The target is the RNA-binding S4 domain-containing protein from Clostridia.

Target sequence: MTHEVSVRPPFIRLDALLKLCNLVQSGGEAKTLIQEGQVCLNGAICTERSKKIREGDVVILGDELIRVSFHEAE

Starting nanobody binder, numbered sequentially along the chain: QVQLQESGGGLVQAGGSLRLSCVASGRITSNIIMVWFRQAPGKERKFVAAIRSSSTDYAESVKGRFTISRDNAKNTVHLQMNSLKPEDTAVYYCHSYNTRTRAQYWGKGTQVTVSS

Backbone model:
């Protein structure tokens, strides 16, 4: 499944992104998945839960592909 | 172990087109996501396009100009690049991600240079 997620600039944390996509139920669950090496960022395993994700990045977790876009506040 | 070989890069003037190919040494199964990345000099590698089964995804900067496709019988993925701009100049990398095993493979890259 592909997620295109609209977020406020300048970034979203990797753990927050997984929670926003409903791929985890908590920050602790996100931390576990990330630190176990289950998350791929731009073609490399990423174990840093606080990694800043921006437009132009792609995150893959299992069968899920995640991309972000930025929106300006009104 | 899967090996990926890109081809089709080169020098082209702005407004021109190129077609990149990536040949995989193994079958591209339904669990495989094929991804194009690009890396401009001094910059981080960025997502360009991905294809999975019949689903495709594009970076915003290339939507409407680039088309990703695949030929499973030939284990090949293509990136048709139209209306090229100087900012498209980069090394383009083919990437294979197996969603079941998490195995990942990279090609060596092919240079695309767009002159004004």
């Amino acid at each position: 499944m592909t997620h295109e997620v609209s977020v406020r600039p300048p970034f979203i944390r990797l753990d927050a992104l997984l929670k926003l996509c409903n791929l985890v139920q908590s920050g602790g669950e996100a931390k576990t998945l990330i630190q176990e090496g289950q998350v791929c960022l731009n073609g490399a395993i990423c174990t840093e839960r606080s990694k800043k994700i921006r437009e132009g990045d792609v995150v893959i977790l299992g069968d899920e592909l995640i991309r972000v876009s930025f929106h300006e506040a009104e | 172990q899967v090996q990926l070989q890109e081809s089709g890069g080169g020098l082209v003037q702005a407004g021109g087109s190129l077609r990149l190919s990536c040949v995989a040494s193994g079958r591209i199964t339904s669990n495989i996501i094929m991804v194009w990345f690009r890396q401009a000099p001094g910059k981080e590698r960025k997502f360009v396009a991905a294809i999975r089964s019949s689903s495709t995804d594009y970076a915003e900067s290339v939507k409407g100009r680039f088309t990703i496709s695949r030929d499973n019988a030939k284990n090949t993925v293509h990136l048709q690049m139209n209306s090229l701009k100087p900012e498209d100049t980069a090394v383009y990398y083919c990437h294979s991600y197996n969603t079941r095993t998490r195995a990942q493979y990279w090609g060596k890259g092919t240079q695309v240079t767009v002159s004004s």

All structures and effects described here came from computational prediction rather than measurement, and real binding may differ.

The first variant carried Asp57His, in the binder's CDR2, and was strongly disfavored by the calculation. In the parent, which at this point was the starting design, Asp57 had formed a hydrogen bond with the target's Thr2 and packed against it. With histidine there, the complex could not be modelled with confidence, so no new contacts could be read. The replacement put a bulky ring in place of a short, negatively charged side chain near the target's Arg67, and either the size or the lost charge may have mattered.

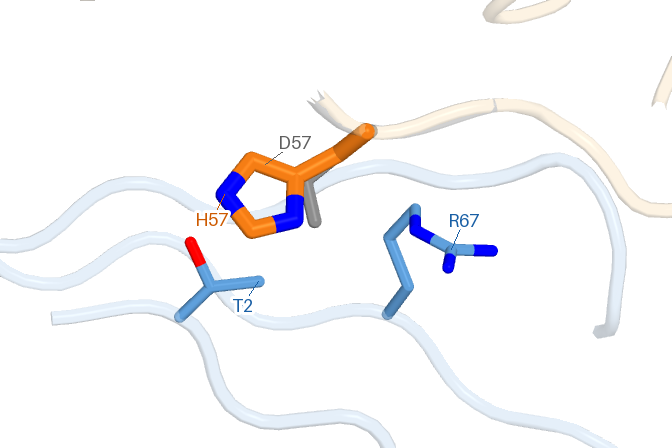
Asp57His laid onto the parent's pose near Thr2 and Arg67, with the old side chain in gray, the new one in orange and the target's residues in blue. These views use one predicted model apiece and draw its polar contacts as dashes; the text counts only contacts that most of the models share.

Arg102Phe, in CDR3, had a negative predicted effect. The binder's arginine had lain against the target's loop residue Gln38 and made a hydrogen bond to it, whereas the variant gave no reliable binding arrangement. Phenylalanine offers a broad surface for packing but cannot donate a hydrogen bond, which suggested that this spot needed a polar partner.

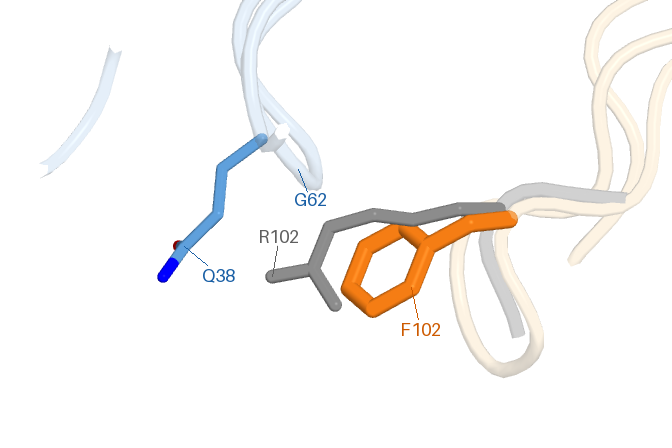
Arg102Phe, shown with the target's Gln38 and Gly62.

For Tyr58Glu, in CDR2, the calculation showed no real preference, and the parent was kept. The binder's Tyr58 had used its backbone to hydrogen bond with the target's Arg67, and glutamate did the same. Elsewhere, the binder's Thr99 stopped packing on the target's Asp63. Because a backbone bond does not directly involve the side chain, it can survive even a change from an aromatic ring to an acid.

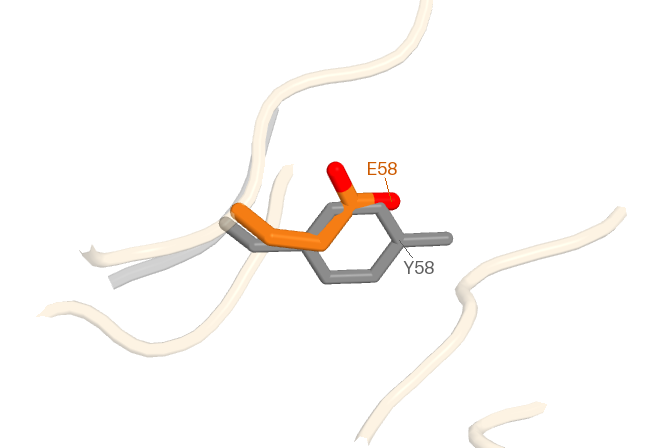
Tyr58Glu, with no target residue near enough to be drawn.

The calculation heavily disfavored Tyr97Lys + Arg102Leu, both in CDR3. In the parent, the ring of Tyr97 had rested on the target's Cys40 and Ile60, while Arg102 had engaged Gln38. The variant's placement on the target was uncertain. Lysine brought a charge to a largely nonpolar patch, and leucine removed a hydrogen bond donor. Either could have been costly, and their shares could not be separated.

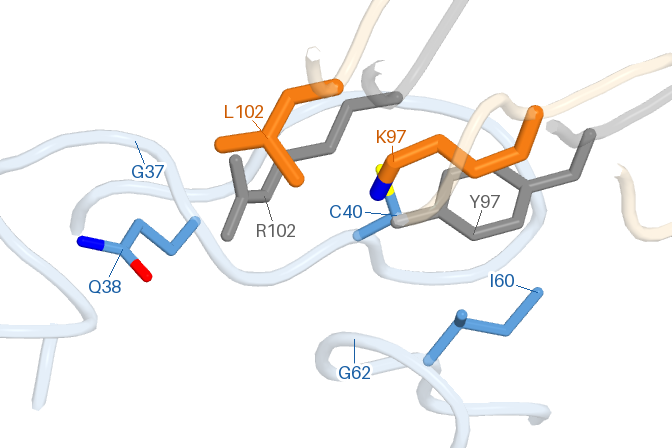
Tyr97Lys + Arg102Leu, shown with the target's Gly37, Gln38, Cys40, Ile60 and Gly62.

With Thr99Leu, also in CDR3, the predicted effect was strongly negative. The binder's threonine had sat against the target loop formed by Gly62 and Asp63, and leucine left the complex without a dependable model. Glycine has no side chain, so a residue packing on it comes close to the target's backbone. The longer leucine may not have had room there.

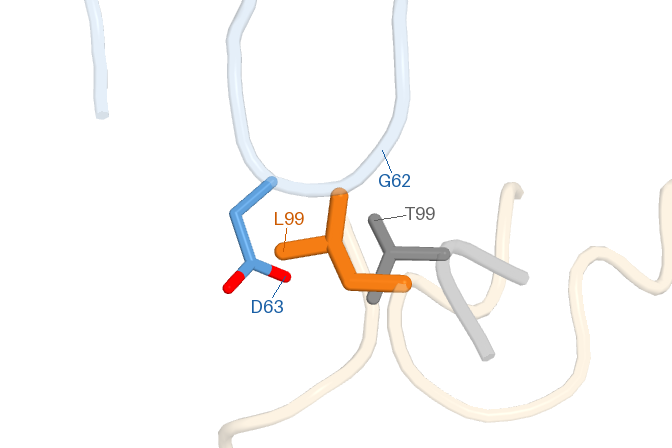
Thr99Leu, shown with the target's Gly62 and Asp63.

Asp57Asn was disfavored by the calculation. The binder's contact with the target's Thr2 could no longer be assessed, since the prediction did not settle on a convincing complex. This was an informative comparison, because asparagine is nearly the same size as aspartate and can still form hydrogen bonds, but is neutral. It pointed to the negative charge as part of what the binder's Asp57 supplied.

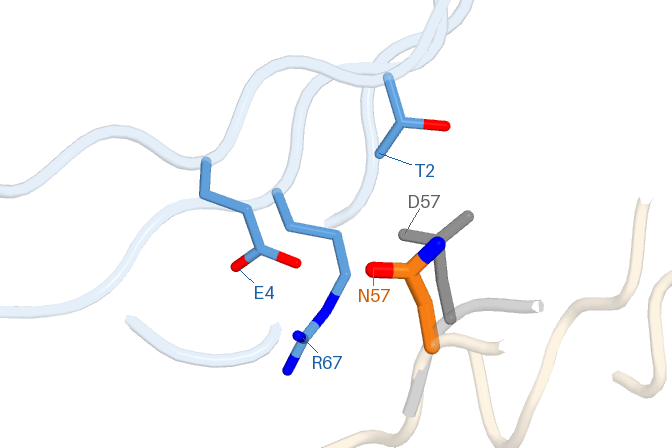
Asp57Asn, shown with the target's Thr2, Glu4 and Arg67.

Combining replacements in CDR1 and CDR3, Ile33Thr + Tyr97Gln gave a negative predicted effect. Both original binder residues had packed on the target's Ile60, and Tyr97 had also covered Cys40. How the variant would sit on the target remained unclear. Smaller, more polar side chains probably covered this nonpolar surface less well, although neither replacement could be blamed individually.

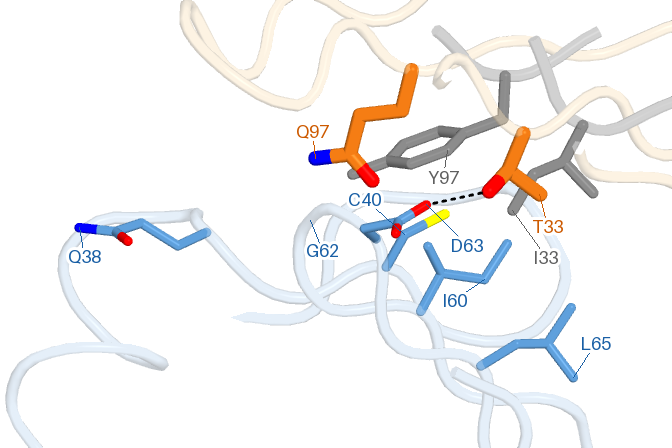
Ile33Thr + Tyr97Gln, shown with the target's Gln38, Cys40, Ile60, Gly62, Asp63 and Leu65.

The predicted effect of Gln104Ser, in CDR3, was neutral, so the parent stayed. The binder's glutamine had only grazed the target's Cys40, Gly43, Ala44 and Ile45, and the shorter serine just brushed Gly43. Trimming a side chain that made so little contact apparently gave up little.

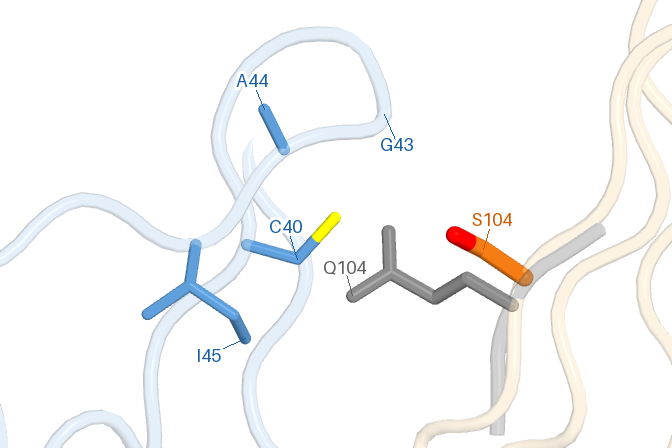
Gln104Ser, shown with the target's Cys40, Gly43, Ala44 and Ile45.

Asp57Gln came out as strongly disfavored by the calculation. Where the binder's aspartate had bonded to the target's Thr2, glutamine yielded no trustworthy pose. Histidine, asparagine and glutamine had all removed the negative charge, and the two larger residues had fared worst. Together they suggested that this position needed a side chain that was both short and acidic.

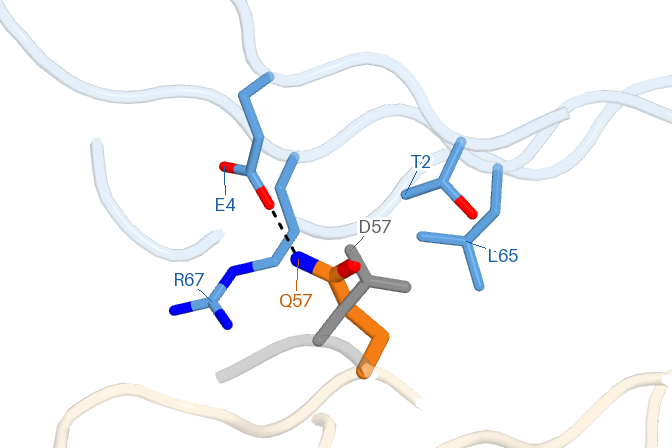
Asp57Gln, shown with the target's Thr2, Glu4, Leu65 and Arg67.

The CDR2 pair Arg52Gln + Tyr58Arg was neither favored nor disfavored, and was not carried forward. The binder's Arg52 had made a salt bridge with the target's Asp63 and a hydrogen bond to its backbone, while glutamine merely skimmed the target's Met1. At binder position 58, the backbone bond to the target's Arg67 gave way to a faint contact.

Other interactions shifted too. The binder lost its hydrogen bonds from Asp57 to Thr2 and from Trp106 to the Gly43 backbone, along with the salt bridge from Lys63 to Glu4. In exchange, the binder's Lys46 formed a salt bridge with the target's Asp57, and the binder's own Asp57 formed one with the target's Arg67. These gains may have offset the losses.

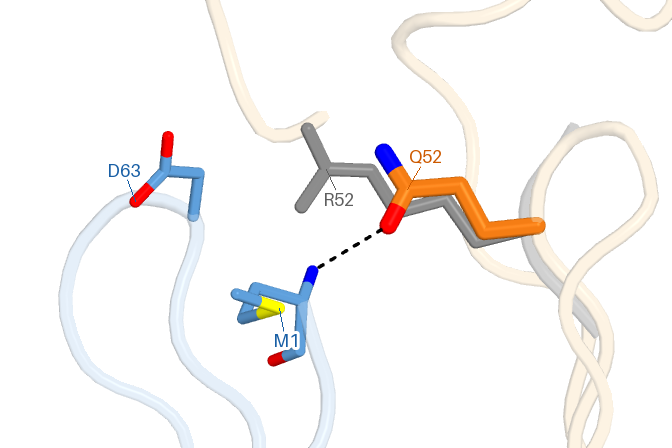
The Arg52Gln replacement, shown with the target's Met1 and Asp63.

Tyr58Ser + Gln104Met, in CDR2 and CDR3, was strongly favored by the calculation and became the new parent. Serine preserved the backbone hydrogen bond to the target's Arg67. Methionine packed on the target's Ile45, which glutamine had hardly reached. Meanwhile, the binder's Asp57 gave up its hydrogen bond to Thr2 and instead packed on Arg67 and formed a salt bridge with it.

A flexible, nonpolar methionine plausibly suited the Ile45 surface, and the small serine may have let the neighboring aspartate settle against the arginine. Since the replacements arrived together, the gain could only be credited to the pair.

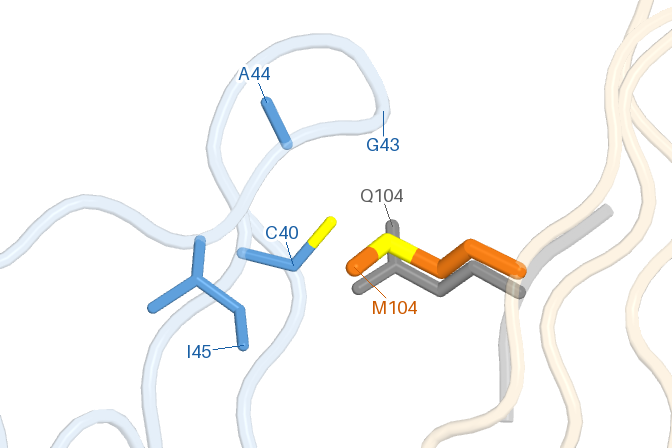
The Gln104Met replacement, shown with the target's Cys40, Gly43, Ala44 and Ile45.

Thr99Val made no appreciable difference to the calculation, and threonine was retained. In the new parent, the binder's Thr99 had packed on the target's Gly62 and hydrogen bonded to Asp63. Valine simply packed on Asp63, while the binder's Met104 gained contact with Cys40. Valine has threonine's shape without its hydroxyl group. Set beside the leucine result, which came from an earlier parent, this implied that compact size mattered more here than the hydrogen bond.

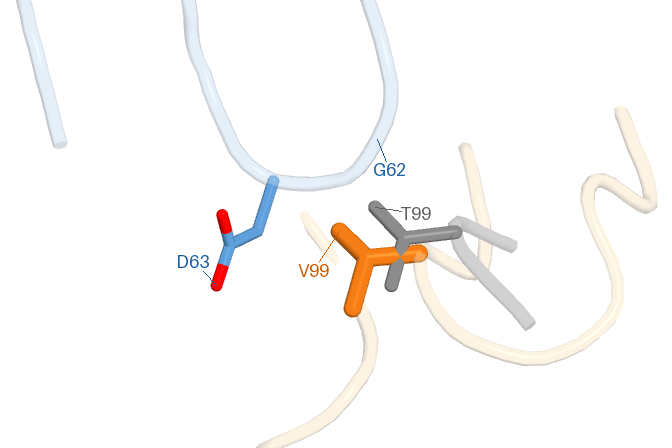
Thr99Val, shown with the target's Gly62 and Asp63.

For Tyr97His the predicted effect was positive, and this variant took over as the parent. The binder's tyrosine had by then been packing only on the target's Ile60, whereas histidine lay against both Cys40 and Ile60. The binder's Met104 also shifted from Ile45 to Cys40 and Gly43. Unlike the lysine and glutamine tried earlier in paired replacements, histidine kept a flat aromatic ring, and its smaller size may have allowed CDR3 to fit more snugly.

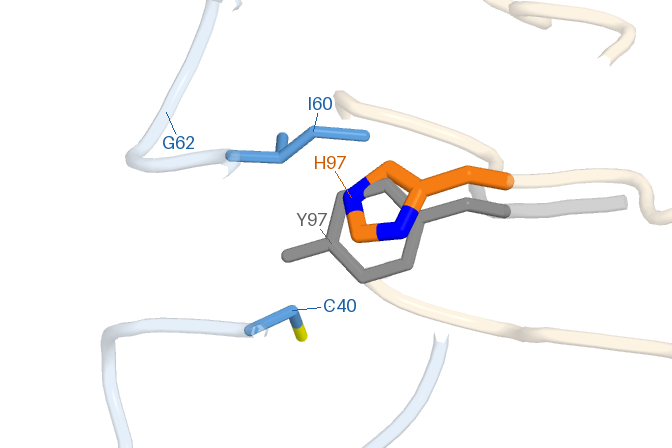
Tyr97His, shown with the target's Cys40, Ile60 and Gly62.

Ser58Tyr + Met104Gln, which restored the starting residues at those binder positions while keeping His97, was disfavored by the calculation. Tyrosine maintained the backbone bond to the target's Arg67. Glutamine packed on Cys40 and Gly43 as methionine had, and even added a hydrogen bond to the backbone of the target's Ala44. The contacts therefore did not explain the decline. Ser58 and Met104 stayed in the parent, with their joint value supported but their separate contributions still unknown.

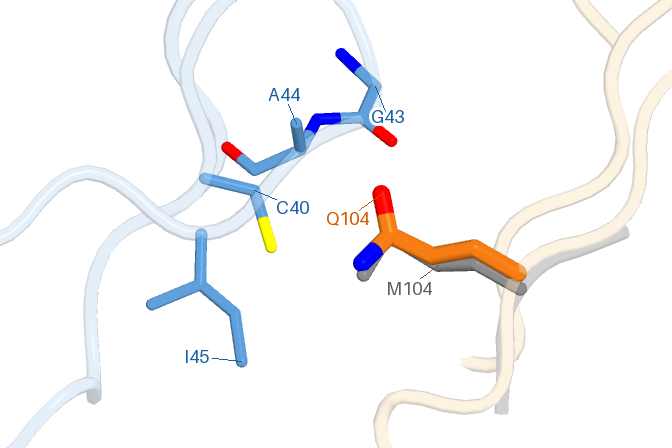
The Met104Gln replacement, shown with the target's Cys40, Gly43, Ala44 and Ile45.

Arg52Lys left the prediction essentially unchanged, and the parent kept its arginine. Lysine held on to the salt bridge with the target's Asp63 but lacked the hydrogen bond to that residue's backbone. The binder's Ile33 picked up packing on Ile60, and its Thr99 on Gly62. Either positive side chain seemed adequate opposite the aspartate, and the earlier paired variant with glutamine had suggested that even the charge could be compensated for.

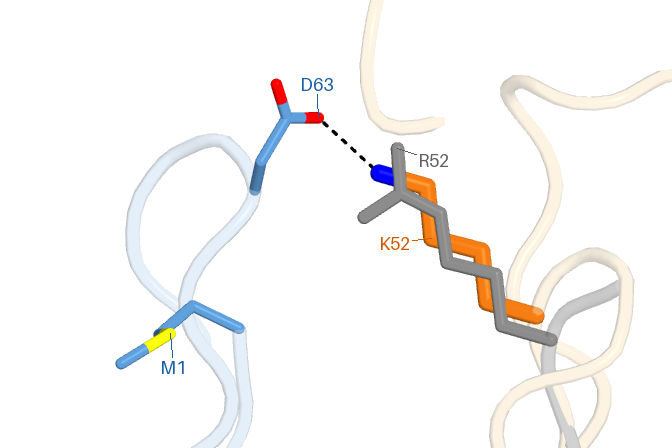
Arg52Lys, shown with the target's Met1 and Asp63.

The calculation favored Ile33Tyr, in CDR1, and the replacement was adopted. In the parent, the binder's isoleucine had packed on the target's Leu65. Tyrosine kept that packing and added hydrogen bonds to the backbone of the target's Met1 and Asp63, while the binder's Arg52 lost its own bond to the Asp63 backbone. The likely advantage was that tyrosine could cover a nonpolar residue with its ring and reach polar backbone groups with its hydroxyl.

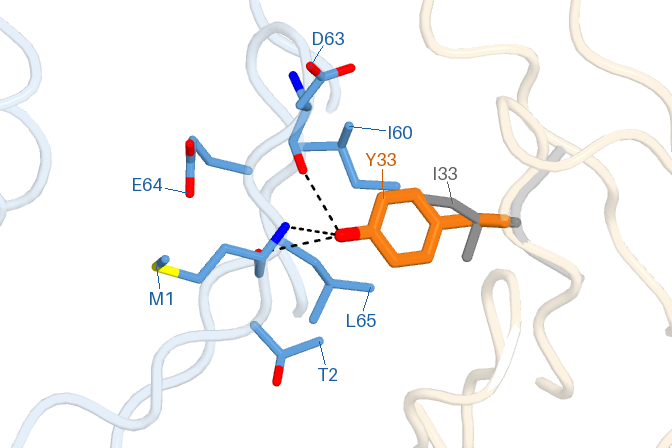
Ile33Tyr, shown with the target's Met1, Thr2, Ile60, Asp63, Glu64 and Leu65.

This last variant was the best design overall, carrying Ile33Tyr + Tyr58Ser + Tyr97His + Gln104Met. The calculation strongly favored it over the starting design and modelled its interface with confidence.

Final sequence: QVQLQESGGGLVQAGGSLRLSCVASGRITSNIYMVWFRQAPGKERKFVAAIRSSSTDSAESVKGRFTISRDNAKNTVHLQMNSLKPEDTAVYYCHSHNTRTRAMYWGKGTQVTVSS

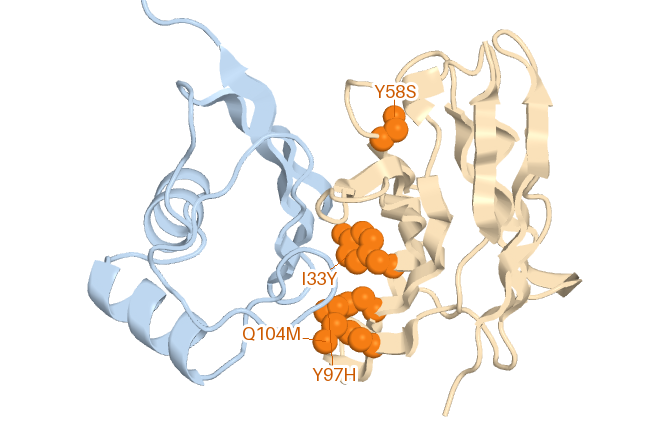
The whole final complex, with the target in pale blue, the binder in pale orange and the side chains that differ from the start as orange spheres.

Against this target, the predictions favored aromatic rings over the nonpolar surface: a compact histidine at binder position 97 on Cys40 and Ile60, and a tyrosine at 33 that packed on Leu65 and bonded to nearby backbone. They also favored serine at 58 together with methionine at 104, the first bonding through its backbone to Arg67 and the second lying on Cys40 and Gly43. The binder's framework residues Phe37, Lys46, Phe47 and Trp106, along with His95 in CDR3, supplied further packing around the target's Asn42, Gly43, Gly56 and Val58, but were never varied.

Around that surface, the predictions favored a short acid at binder position 57 beside the target's Thr2 and Arg67, a small threonine or valine at 99 against the Gly62 and Asp63 loop, and an arginine at 102 to hydrogen bond with Gln38 and the Gly37 backbone. Arginine and lysine served about equally at 52, opposite Asp63. The changes they argued against were neutral or larger side chains at 57, leucine at 99, nonpolar residues at 102 and, on evidence from paired replacements only, loss of the ring at 97.